The target was a bacterial SRPBCC domain-containing protein: MRELETEIHINARPETVWSILTDFSSYPDWNPFISKISGLVEVGETLEVCVSPPGGKELVFKPTVLVAAENSELRWIGRFLTSAIFEGEHVFTIIPNGDGCFLTQNEQFKGVLVPLMWNSLTTSTRAGFEQMNRALKARAEKRARSSSVE

The starting design was a 70-residue minibinder: DDDERREEREEVEDEARQVEFFIEILEEELEQMDDGDEGDRKAKEKAREIIRILKKYLAKLLEILAAFDQ

Predicted complex (target, then binder):
Amino acid sequence: MRELETEIHINARPETVWSILTDFSSYPDWNPFISKISGLVEVGETLEVCVSPPGGKELVFKPTVLVAAENSELRWIGRFLTSAIFEGEHVFTIIPNGDGCFLTQNEQFKGVLVPLMWNSLTTSTRAGFEQMNRALKARAEKRARSSSVE
Amino acid sequence: DDDERREEREEVEDEARQVEFFIEILEEELEQMDDGDEGDRKAKEKAREIIRILKKYLAKLLEILAAFDQ
């Protein structure tokens, strides 16, 4: 099994991070990696996810939601052609830590294409996850600061 | 009807873009592999075979798209 994982600390409540993560209509405003996402955040639903790496081609995935645990975990699974060829399972995990939280992004890859594409997958995908992590952190912390001023 | 035909065409177009994306990634990986290393040589042969199959599939998808445009 081949796997990527990133982690970032966010100075905002898990609820704030979750609200941003699941507000799909706002993704074009803040997310440099997932330029558009649509669908219902419910187990069994199929989403449409547009990944737009800088200077690269847009790729559309249609994953199925496996877990939508409020304030804790959003998990989906997608494939190219069949699971035997290429499959990716993506997990956002929000772990409370004091007044803030840790956000992890994990992707598990399976299929015959994965070893053949591993260098490209690890390079571009990790960079994209880290860009998204930083953007999500910035948006969540800005929202938290605005709420504390009241 | 025209909306159903348009939706069917979009699905084929989306799949063709996915196939093109994976072909491009595989071709980039192939260019970085060293012929002198036995492990890379076997991986190159496998990648070439998969690229060939995907290109045949892509050609079929493009024929279907051309039929929609007539």
């Amino acid at each position: 099994m081949r796997e990527l994982e990133t982690e970032i600390h966010i100075n905002a409540r898990p609820e704030t991070v979750w609200s941003i993560l699941t507000d799909f209509s706002s993704y074009p405003d803040w997310n440099p990696f997932i330029s558009k996402i649509s669908g219902l955040v419910e187990v069994g639903e199929t989403l449409e996810v547009c990944v737009s790496p800088p200077g690269g081609k847009e790729l559309v995935f249609k994953p199925t939601v496996l877990v939508a645990a409020e304030n804790s975990e959003l998990r989906w699974i997608g494939r190219f052609l069949t699971s035997a060829i290429f499959e990716g399972e993506h997990v956002f995990t929000i772990i409370p830590n004091g007044d803030g939280c840790f956000l992890t992004q994990n992707e598990q890859f399976k299929g015959v294409l994965v070893p053949l594409m591993w260098n490209s997958l690890t390079t571009s995908t990790r960079a994209g996850f880290e860009q998204m992590n930083r953007a999500l952190k910035a948006r969540a912390e800005k929202r938290a600061r605005s709420s504390s001023v009241e | 009807d025209d909306d159903e035909r348009r939706e069917e065409r979009e699905e084929v177009e989306d799949e063709a873009r996915q196939v093109e994306f994976f072909i491009e990634i595989l071709e980039e990986e192939l260019e970085q592999m060293d012929d002198g290393d036995e492990g890379d040589r076997k991986a190159k042969e496998k990648a070439r075979e998969i690229i060939r199959i995907l290109k045949k599939y892509l050609a079929k998808l493009l024929e279907i798209l051309a039929a929609f445009d007539q």

The site combined strand residues of the target (L59, V60, F61, F80, F86), a helical stretch (L113 and L116 through L121) and loop residues such as P53, K57 and K62. The binder's first helix lay across it, with F21 on target L59, F22 among F80, F86, L113 and M117, and E29 beside N119 and S120. The second helix added K46, I50 and L54 against target L116, L113 and F80, respectively.

All structures and outcomes here were predicted by a model, and none was tested experimentally. Each mutant was built on the incumbent, the best design up to that point, and compared with it.

Bearing E29D, the binder was predicted to bind more strongly. Glutamate at this position in the first helix had packed on target M117, N119 and S120, hydrogen bonding to the backbone of the last two and to the S120 side chain. Aspartate kept all this and also bonded to the W118 backbone. The shorter side chain probably placed its carboxylate better against that run of backbone NH groups. This mutant became the incumbent.

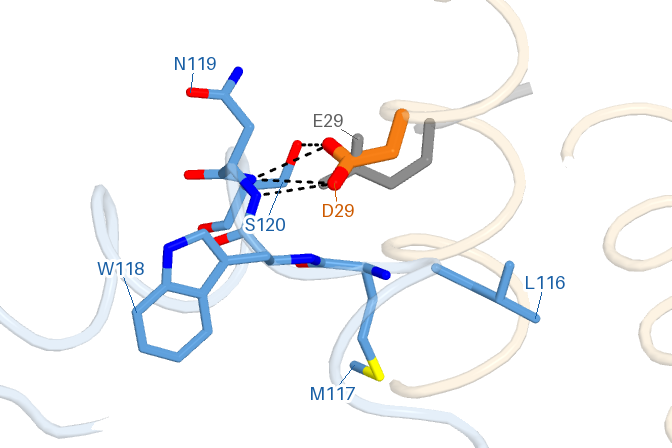
E29D near target W118, N119 and S120, with the old side chain gray, the new one orange and target residues blue. Throughout, dashed lines are the polar contacts of just the one model drawn; the discussion ignores those that don't recur across predictions.

What F21Y/D29Y produced was far weaker predicted binding. Binder F21 had rested on target L59 and D29 had bonded to W118 through S120, but the mutant could not be placed on the target with confidence. Losing the carboxylate was a plausible cause, though the mutations were not separated. Both were discarded.

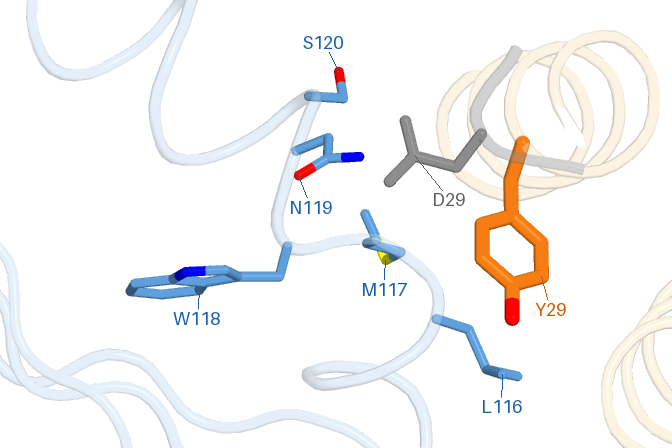
D29Y with target residues L116 through S120.

For R17D/Q18V, the prediction was an improvement over the incumbent. Binder R17 had only grazed target E58 and L59, whereas aspartate formed a salt bridge with K57. Next door, valine gave up glutamine's hydrogen bond to the V60 backbone, kept contact with F80 and added L59 and F61. An unfavorable approach of binder D14 to target E48 also disappeared. Better charge pairing and nonpolar packing could each have contributed, and the mutations were carried forward together.

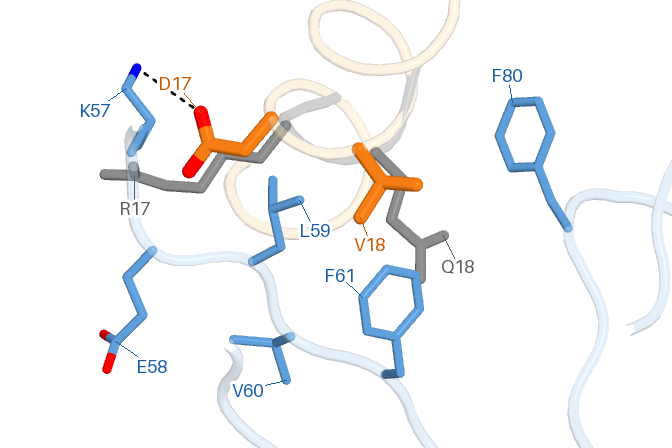
R17D and Q18V with target K57, L59, V60, F61 and F80.

Predicted binding after D17L/F22Y deteriorated sharply. Leucine could not maintain the salt bridge to target K57. Tyrosine still met F80, F86 and M117 but lost L113, perhaps because its hydroxyl suited that nonpolar cluster poorly. Further along the helix, binder I25 lost target L121 and D29 lost its packing on N119. Neither mutation could be blamed alone, and neither was kept.

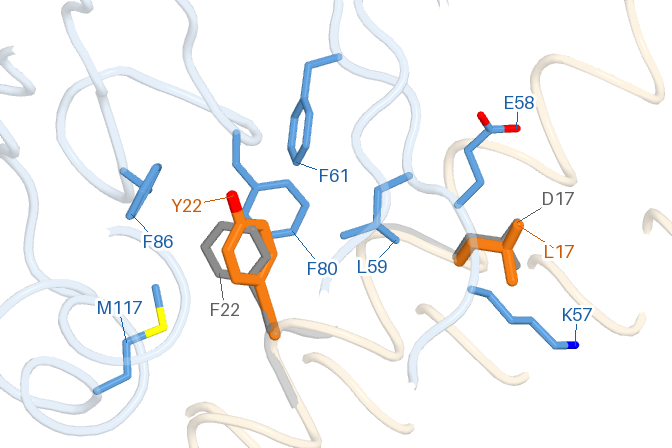
D17L and F22Y with target K57, F80, F86 and M117.

As for D14Y, the binder ended up binding worse in the model. Aspartate had packed on target V60, while tyrosine lay against F61 and K62. The salt bridges from binder E11 to target K62 and from binder D17 to target K57 both vanished, suggesting that the large ring disturbed its neighbors. D14 stayed.

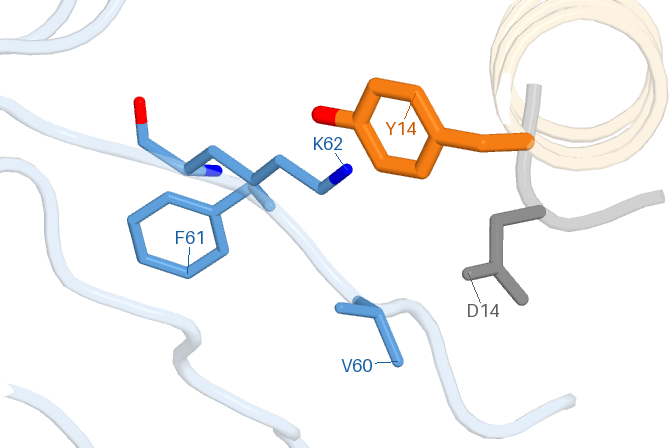
D14Y with target V60, F61 and K62.

The F21R mutant was expected to bind less avidly than the incumbent. Arginine still touched target L59, and new contacts appeared from binder Q32 to target N119 and from A47 to L116. However, binder I25 lost S120 and L121, and D29 lost its bond to the W118 backbone. A flexible, charged side chain probably seated the helix less well than the ring had, so F21 was retained.

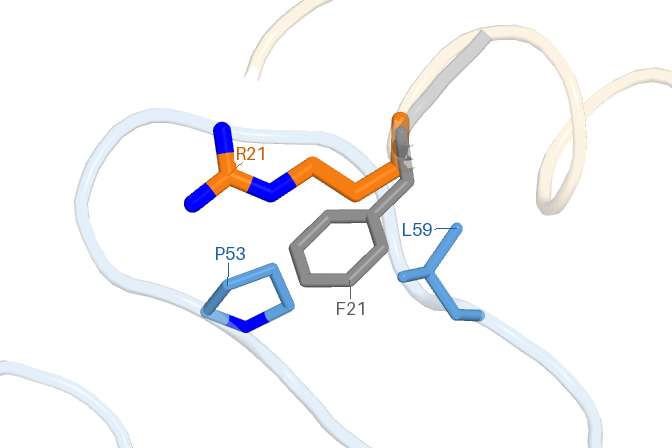
F21R with target P53 and L59.

With I25L, the binder was predicted to hold the target more strongly. Leucine touched the same target residues as isoleucine: M117, S120 and L121. Elsewhere, binder I50 gained target L116, while V18 lost L59 and L54 lost F80. These exchanges did not clearly explain the gain, although leucine's different branching and greater preference for helices may have helped. This mutant became the incumbent.

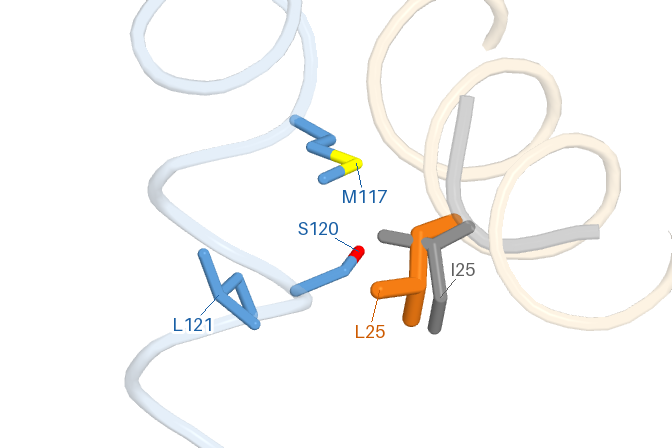
I25L with target M117, S120 and L121.

E28K produced essentially unaltered binding in the model. Both side chains merely brushed target S120, so reversing the charge presumably had little to act on. The incumbent stood.

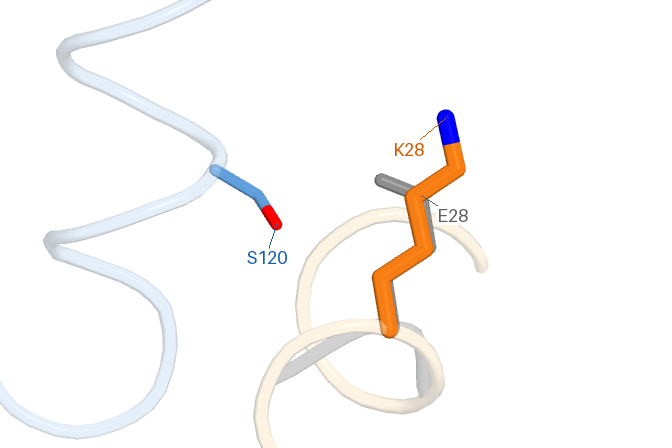
E28K with target S120.

The prediction for E7A/E10K was about level with the incumbent. Both glutamates lay early in the first helix without steady target contacts. Alanine made none either, but lysine formed a salt bridge with target E48. Binder V18 regained target L59, while binder E20 lost its salt bridge to K57. The pair was not adopted.

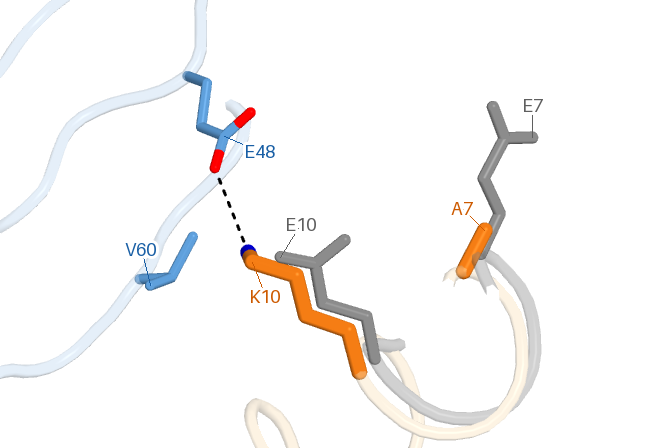
E7A and E10K with target E48 and V60.

After E10K alone, predicted binding remained comparable. The bridge to target E48 formed again, this time without losses elsewhere, so the bridge itself seemed to be worth little. Exposed ion pairs often gain little because water already solvates both partners well. E10 stayed.

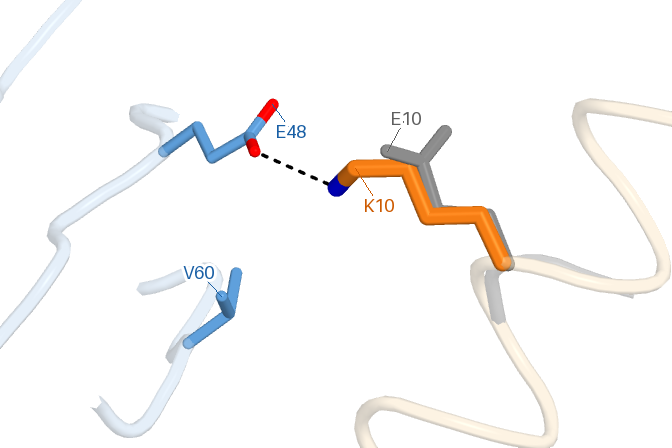
E10K with target E48 and V60.

As for D17E/L25M, the modelled binder came out worse. Glutamate preserved the charge at position 17 but missed target K57, only skimming E58 and L59. Methionine kept leucine's partners, while binder I50 lost target L116 and L54 regained F80. The broken salt bridge suggested that side-chain length mattered, but methionine's flexibility could also have cost something. Both were dropped.

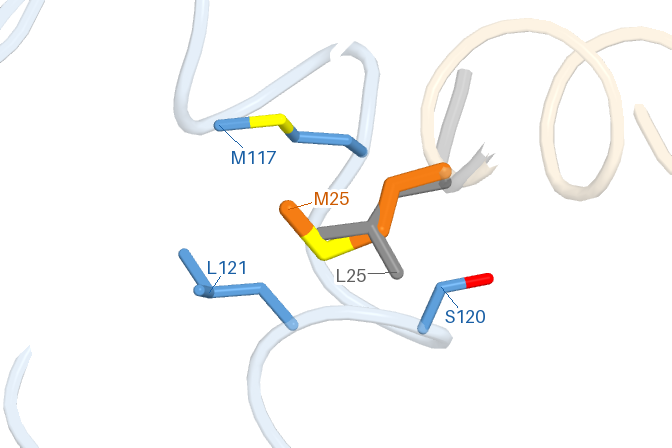
L25M with target M117, S120 and L121.

The A47Q mutant was expected to bind about as avidly as the incumbent. On the second helix, alanine had scarcely reached target L116, and glutamine hydrogen bonded to its backbone. The bond may only have repaid the cost of ordering a flexible side chain and displacing water. It was not carried forward.

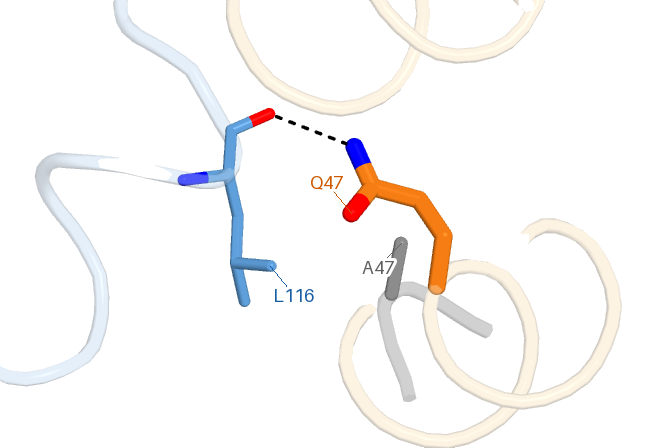
A47Q with target L116.

Bearing D29F, the binder was predicted to bind far less strongly. The ring packed on target L116 but could make none of aspartate's hydrogen bonds to W118, N119 and S120. Binder L25 lost S120 and L121, and I50 lost L116, which new contacts from L26 to L113 and L54 to F80 did not offset. This single mutation supported the inference that position 29 needed a hydrogen bond acceptor suited to that backbone, and that D29Y could have accounted for the earlier loss. D29 stayed.

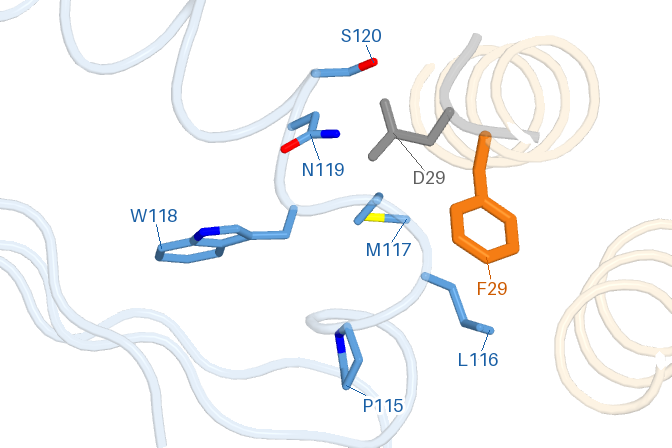
D29F with target residues P115 through S120.

What F22Q produced was much weaker predicted binding, with no reliable placement on the target. Phenylalanine had joined target F80 and F86 on the strands to L113 and M117 on the helical stretch. A smaller, polar amide presumably could not fill that nonpolar space. The mutation was discarded.

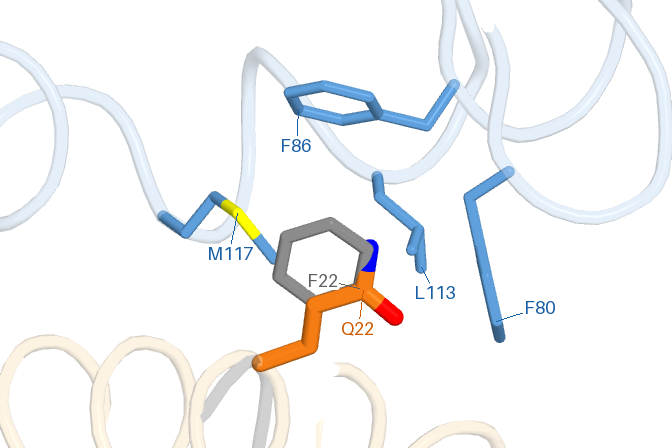
F22Q with target F80, F86, L113 and M117.

For D14V/A43M, the predicted binding was little changed. Valine packed on target V60 as aspartate had, and methionine on the second helix made fuller contact with L116 than alanine. Set beside D14Y, this suggested that size mattered more than charge at position 14, though opposing effects of the two mutations could not be excluded. The incumbent stood.

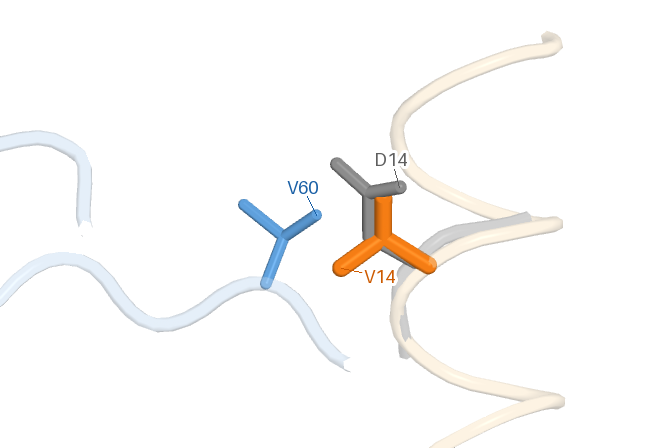
D14V with target V60.

Predicted binding after F21E deteriorated. In the incumbent, the ring touched both target P53 and L59. Glutamate kept only L59, and binder V18 picked up that residue too. Since arginine had also fared worse, this patch seemed to prefer a nonpolar ring to either charge. F21 stayed.

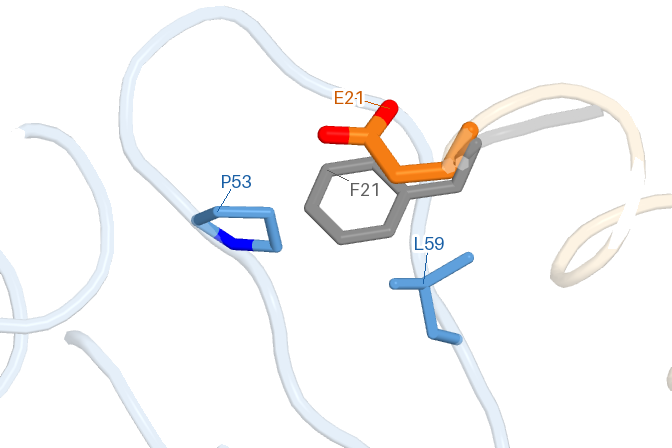
F21E with target P53 and L59.

The best design overall carried R17D/Q18V/I25L/E29D. It had a confidently modelled interface and was predicted to bind far better than the starting design.

Its sequence was: DDDERREEREEVEDEADVVEFFIELLEEDLEQMDDGDEGDRKAKEKAREIIRILKKYLAKLLEILAAFDQ

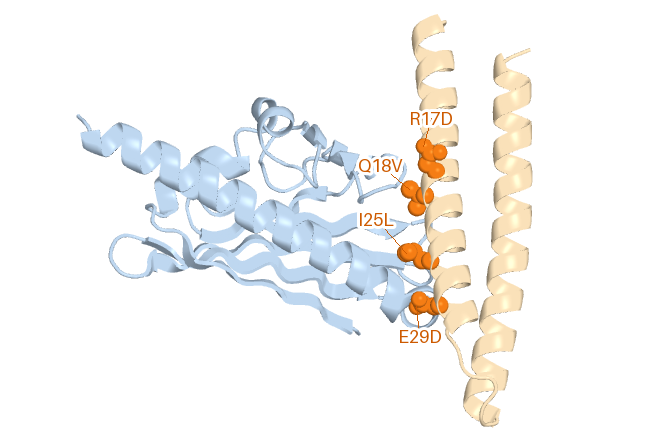
The final complex, with the target pale blue, the binder pale orange and the side chains that differ from the start as orange spheres.

The predictions favored a nonpolar face on the binder's first helix, flanked by short acidic side chains. At its center, F22 lay among target F80, F86, L113 and M117, with F21 on P53 and L59, and leucine rather than isoleucine at 25 against M117, S120 and L121. At one end, D29 bonded to the target backbone from W118 to S120. At the other, D17 paired with target K57 and V18 packed on F61 and F80, although their benefit was seen only jointly.

The changes to avoid, by these predictions, were an aromatic ring at 29, a polar side chain at 22, a charge at 21 and a bulky ring at 14. Both mutants that replaced D17 also fared worse, though each carried another mutation. Added contacts from binder positions 10, 43 and 47 brought no clear gain, so the predictions favored a close fit at the main nonpolar and backbone contacts over extra ones at the edges.